# Side-chain swaps in a nanobody against a Bacteroidota thioesterase

The target is a thioesterase from Bacteroidota: MFTSETTLEVRYYETDLMGIVHHSNYIRYFETARSKALKELGLPINKIEESGIMMPVIHVECDYKIPVKMGEEIKIISTIKELPKVKIRIDSCIFNDKNERVASGSVTLGFIHSDSRKPTRAPEYVVDAFKPFFETI

The starting nanobody, numbered sequentially like the target: QVQLQESGGGLVQAGGSLRLSCAASGSVLSDALVTWYRQAPGKQREWVATMTSSGVKKYASSVEGRFTLSRDNAKNTVYLQMNSLKPEDTAVYYCNLRRYLKSYWGQGTQVTVSS

The predicted pose of the binder on its target:
Amino acid sequence: MFTSETTLEVRYYETDLMGIVHHSNYIRYFETARSKALKELGLPINKIEESGIMMPVIHVECDYKIPVKMGEEIKIISTIKELPKVKIRIDSCIFNDKNERVASGSVTLGFIHSDSRKPTRAPEYVVDAFKPFFETI
Amino acid sequence: QVQLQESGGGLVQAGGSLRLSCAASGSVLSDALVTWYRQAPGKQREWVATMTSSGVKKYASSVEGRFTLSRDNAKNTVYLQMNSLKPEDTAVYYCNLRRYLKSYWGQGTQVTVSS
């Protein structure tokens, strides 16, 4: 499987009137982590789009366990457990500086042709970038 | 276009060490996935080790604990340190670089481990 780590500090505008991260910003944290993970694999999203492929989000889940406040550092562990075929599912866990799981979730993305908007499979260059992480031991 | 050159192969006795180099043209390692493969005569090419652009490393179980990836960004070079070499490690070793959706291969370097 493939695993990527992203660390960020929670900013003031990400919090709500209760003084904790508004639930919607966890989806944005997942996206920040996903963008870094793809870049690490040589697959920056802007280059995928230039090649004529878009990756729309088709499903999001998030479970909230422990509130997070402005100024806290969080660690996002993103895991891809299956070689992409027609979709890519990314599981994420978020930890605070005490190493407690504060949130978890998943994002599923499809692949479509930019010009026709028709569904397609994961491009060969995507599959090939992931293959080393799914080689049989 | 990225050009890769492997070097550091050769003949070594079992238990010995070699360091392979994969030198890339230009400053590309910060954006690249680098993978070592090997191919013995009459066998399929086999994955050996991978390093992400952020420096995350993964090894095949057959080489874990014996082989180590590193990089020198100033020289645009990735290294594969091979220790405790076995006759089974005899192969042509290939470096692959993936950057901006494209894949680049070197020509390979021969490693021969005698008993």

All structures and binding changes described here are computed predictions, not experimental observations.

## 1. R98S

In the nanobody's CDR3, R98 hydrogen-bonds to the backbone of target Y125 and rests against D128 and A129 in the same helix. Swapping it for serine is predicted to be very harmful, and the variant has no reliable binding pose. Serine probably lacks the reach to replace arginine, and its charge no longer complements D128.

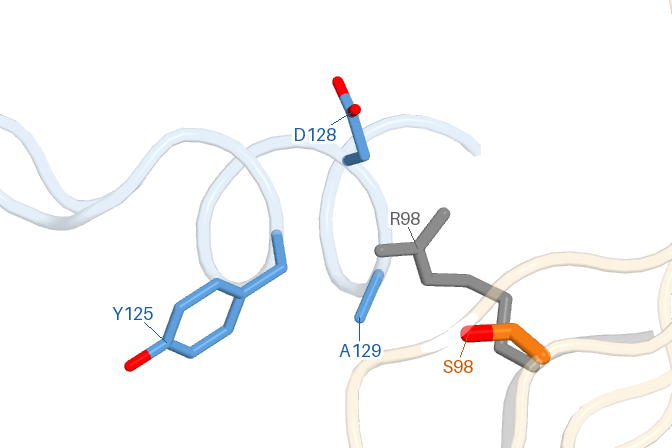
R98S beside target Y125, D128 and A129, with the old side chain gray, the new one orange and target residues blue. Dashes in these pictures mark polar contacts in a single prediction; some don't hold up in repeat predictions, and the text doesn't count them.

## 2. S53G

S53, in CDR2, shares a backbone-to-backbone hydrogen bond with target E40. Glycine here is predicted to be harmful. It only grazes E40, and the nanobody's K58 also loses its hydrogen bond to the backbone of target F133. Glycine has the same backbone bonding groups, so its extra flexibility may be what unsettles the loop.

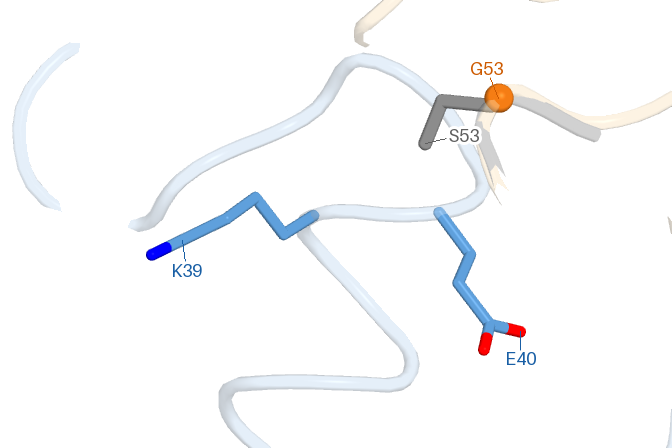
S53G near target K39 and E40.

## 3. Y100N

CDR3 residue Y100 pairs its backbone with that of target G42 and leans on P44 and K47. The swap to asparagine is predicted to be helpful, and this variant becomes the parent. N100 keeps the G42 bond and the K47 contact but lets go of P44. A compact polar group may suit the lysine's surroundings better than a ring, though no new contact explains the gain.

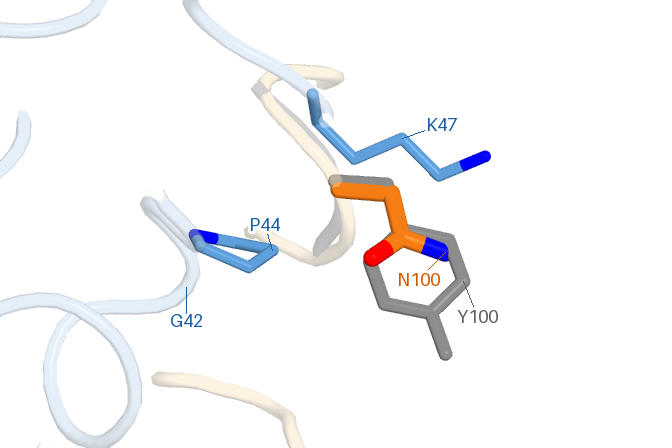
Y100N with target G42, P44 and K47.

## 4. A32R

A32, in CDR1, just brushes target E40. Arginine in its place is predicted to be harmful. The new positive charge lands near target K39, suggesting repulsion. The surrounding contacts shift as well: nanobody L33 and S53 gain bonds to E40, while L33, T50 and T52 lose their packing against target A129, P132 and E40, respectively.

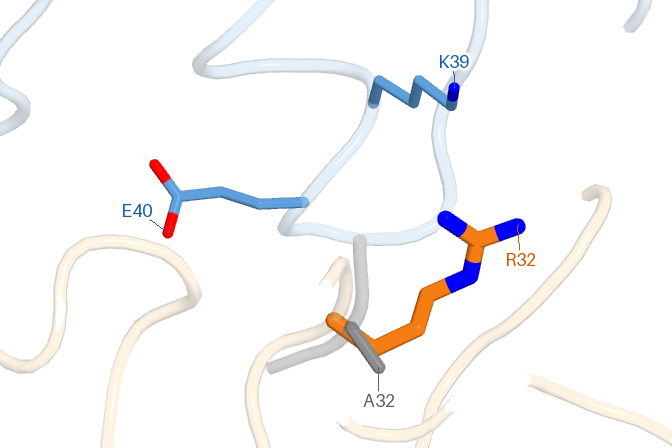
A32R near target K39 and E40, with the old binder superimposed on the new pose.

## 5. L101F

L101, in CDR3, makes another backbone hydrogen bond to target G42 and nestles among L43, K47, I48 and Y125. A swap to phenylalanine is predicted to be very harmful, leaving no dependable pose. Both side chains are hydrophobic, so shape is the likely problem: a rigid ring may not fit where a branched leucine does.

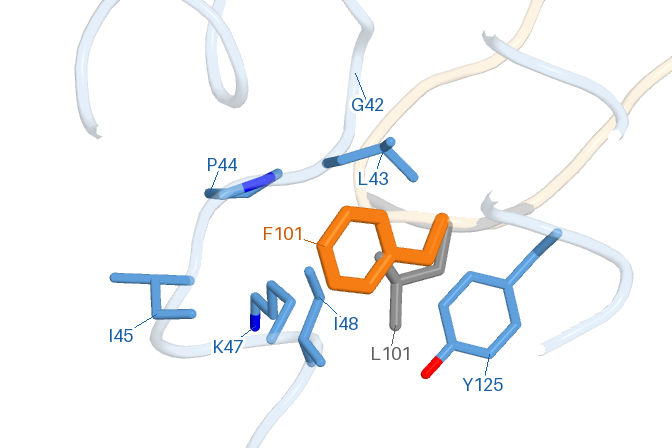
L101F laid onto the parent's pose, among target G42, L43, P44, I45, K47, I48 and Y125.

## 6. L33T and R98S

CDR1 residue L33 touches the hydrophobic target residues L41, A129 and F133. In the current parent, R98 forms a salt bridge with target D128 and contacts A129. Changing them to threonine and serine is predicted to be very harmful, and the complex cannot be placed with confidence. Shortening both side chains may remove support from the target's helix at two points, but this variant cannot apportion the loss.

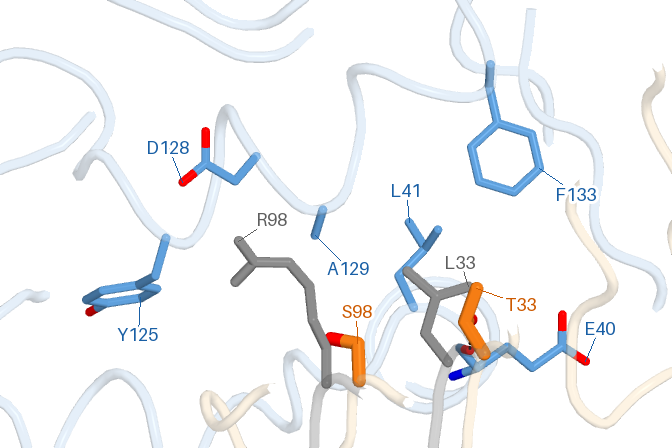
L33T and R98S with target E40, L41, Y125, D128, A129 and F133.

## 7. D31N and S54Y

D31, in CDR1, lightly touches target K39 and G42, while S54, in CDR2, hydrogen-bonds to E40 and sits against it. Together the swaps are predicted to be harmful. N31 contacts K39, and Y54 lies against target K36 and E40 without the hydrogen bond. Nanobody S53 loses its backbone bond to E40, and R98 trades its salt bridge for a bond to the Y125 backbone. The bulky tyrosine may displace CDR2, although neither swap is isolated.

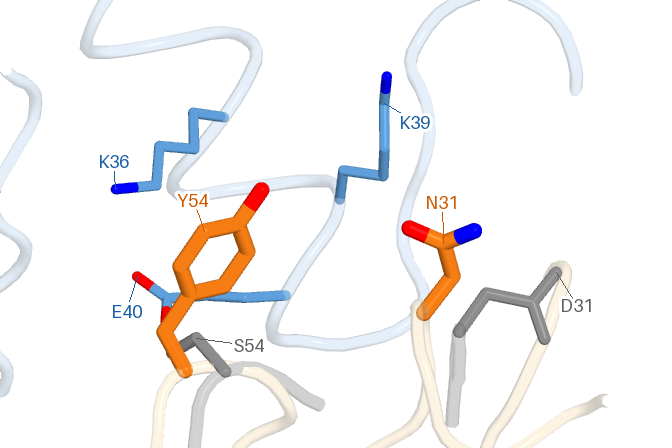
S54Y and D31N near target K36, K39 and E40.

## 8. S54Y and N100L

This variant pairs tyrosine at 54, where serine bonds to target E40, with leucine at 100, where asparagine bonds through its backbone to G42 and touches K47. The prediction is that the pair is very harmful. Y54 spreads over target K36, K39 and E40, and L100 still meets K47, but both hydrogen bonds disappear. The added packing apparently cannot make up for them.

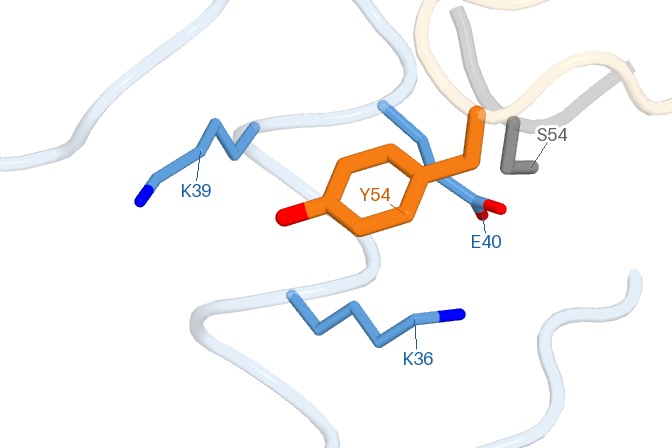
S54Y against target K36, K39 and E40.

## 9. R98S

Serine now replaces R98 alone in the Y100N parent, where the arginine pairs with target D128 and touches A129. This is predicted to be harmful. S98 makes only glancing contact with target L41 and G42, consistent with its being too short to reach the helix. The loss is milder than in variant 6, which suggests that L33T added to the damage there.

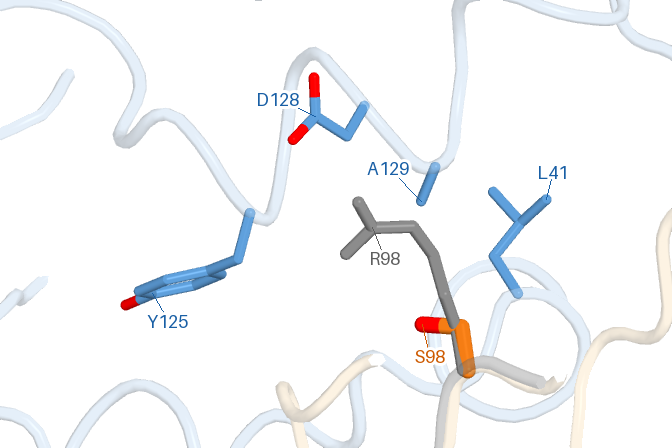
R98S with target L41, Y125, D128 and A129.

## 10. L33I and T50V

L33 meets target L41, A129 and F133, and T50, in CDR2, rests on P132 and F133. These conservative swaps are jointly predicted to be harmful. V50 keeps both of threonine's contacts, whereas I33 keeps L41 and F133 but loses A129. Isoleucine's branching near the backbone may fit poorly, or threonine's hydroxyl may be missed.

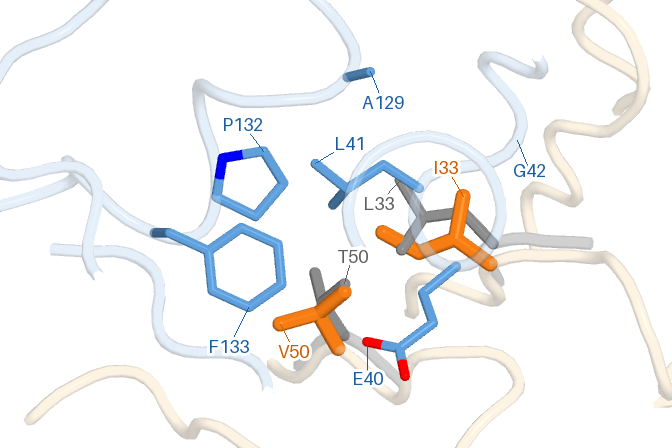
L33I and T50V with target E40, L41, G42, A129, P132 and F133.

## 11. D31Y

Tyrosine replaces D31, which hardly reaches target K39 and G42. The swap is predicted to be harmless, but with no clear gain the parent stays. Y31 settles against K39. Nanobody T52 loses its packing on E40, S53 loses its backbone bond to E40, and R98 switches from D128 to the Y125 backbone. The new contacts may offset the losses, so no single lost bond should be read as decisive.

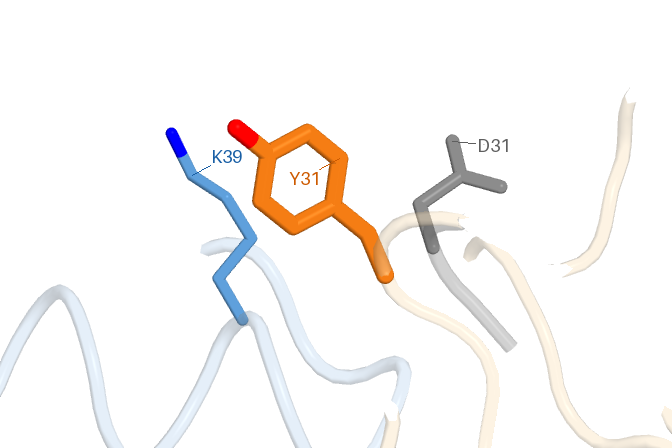
D31Y beside target K39.

## 12. R98Y

Here R98, with its salt bridge to target D128 and contact with A129, becomes tyrosine. This is predicted to be very harmful. Y98 touches target G42, L43, Y125 and A129 and bonds to the Y125 backbone, but the salt bridge is gone, and nanobody T52 and S53 lose contacts with E40. Since serine and tyrosine both fare poorly, the site probably favors arginine's combination of length, flexibility and charge.

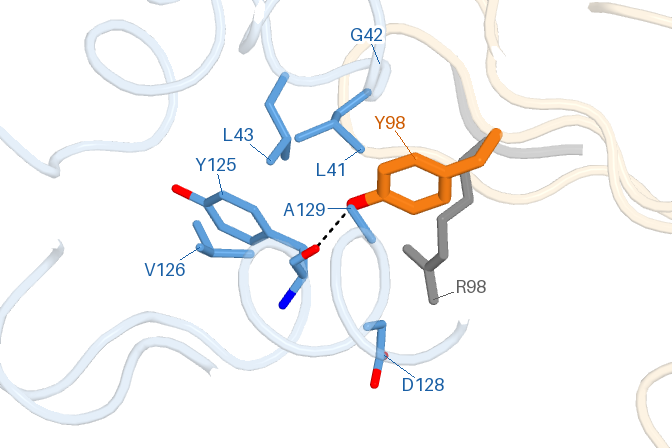
R98Y among target L41, G42, L43, Y125, V126, D128 and A129.

## 13. T52E

T52, in CDR2, lies against target E40 and F133. Glutamate here is predicted to be very harmful. It puts a negative charge next to E40, and the likely repulsion seems to disturb its neighbors: nanobody L33 comes away from target A129 and F133, and T50 from P132.

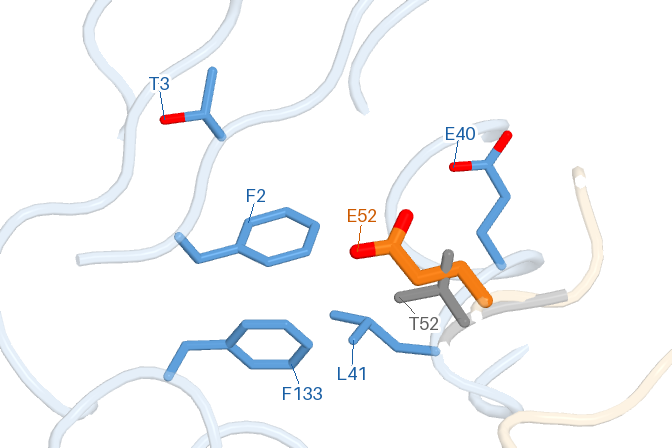
T52E with target F2, T3, E40, L41 and F133.

## 14. S54A

Alanine removes the hydroxyl from S54, which hydrogen-bonds to target E40 and presses against it. The swap is predicted to be helpful and gives a new parent. A54 stays in contact with E40 without the bond. The contacts do not explain the gain, though in this setting the bond may not repay the cost of stripping water from its partners.

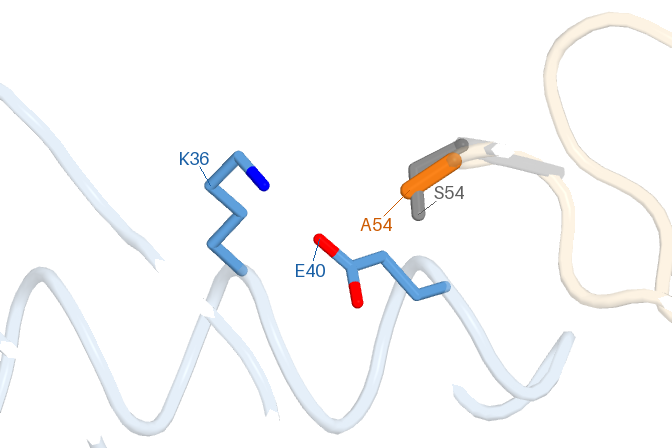
S54A near target K36 and E40.

## 15. L33A and A54S

In this parent, L33 touches target L41 and A129, and A54 touches E40. Shrinking the leucine to alanine while restoring serine at 54 is predicted to be helpful, and both swaps are kept.

A33 contacts only L41, and S54 bonds to E40 through both backbone and side chain. Nanobody T52 also gains a bond to E40, S53 bonds to the K39 backbone, and framework W47 reaches target F133. In exchange, T50 and K58 lose contacts with target P132, and T52 with F133.

This variant differs from the earlier Y100N parent only by L33A, so that swap earns the credit when serine is at 54. Unlike threonine or isoleucine, alanine may be small enough to let CDR2 settle closer to E40.

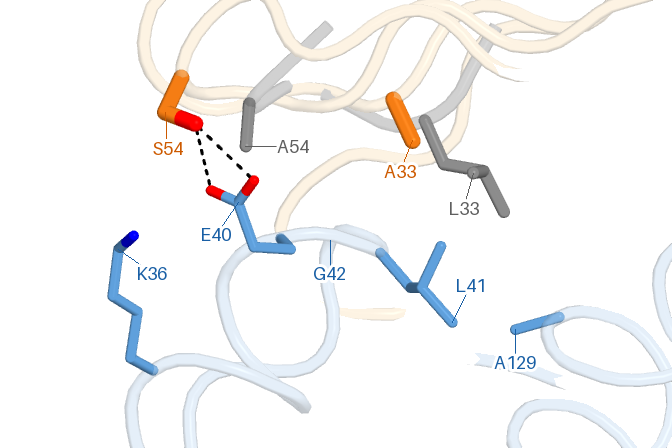
L33A and A54S with target K36, E40, L41, G42 and A129.

## The final design

The best design carries L33A and Y100N. It has a confidently modelled interface and is predicted to bind far better than the starting nanobody.

Its sequence is: QVQLQESGGGLVQAGGSLRLSCAASGSVLSDAAVTWYRQAPGKQREWVATMTSSGVKKYASSVEGRFTLSRDNAKNTVYLQMNSLKPEDTAVYYCNLRRNLKSYWGQGTQVTVSS

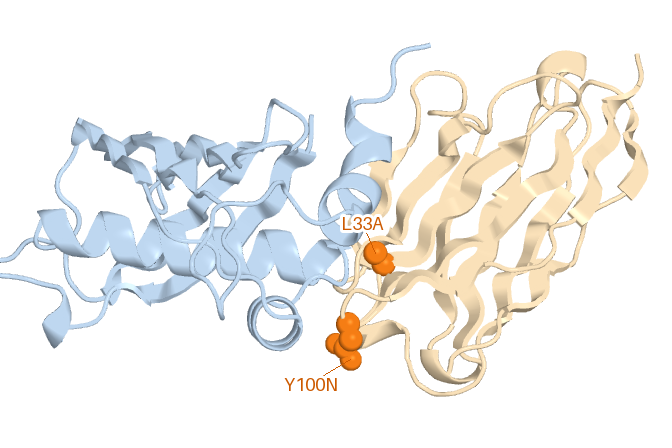
The final complex, with the target pale blue, the nanobody pale orange and the side chains that differ from the start as orange spheres.

## What this target wants from a binder

The predictions favor a compact CDR2 around target E40, with T52, S53 and S54 supplying hydrogen bonds. Alanine also works at 54, and alanine at 33 suits the space beside target L41. The nanobody's Y37, W47, T50 and K58 cover the hydrophobic patch at target P132 and F133.

In CDR3, the backbones of residues 100 and 101 bond to target G42. Asparagine is favored at 100, and leucine at 101 fills the site formed by target L43, K47, I48 and Y125. Arginine is preferred at 98, although in the final model it lies against target G42, L43 and A129 without a salt bridge.

The predictions argue against a negative charge at 52 beside target E40, a positive charge at 32 beside target K39, glycine at 53, phenylalanine at 101, and serine or tyrosine at 98. Tyrosine at 54 and threonine or isoleucine at 33 also look unpromising, though they appear only alongside other swaps.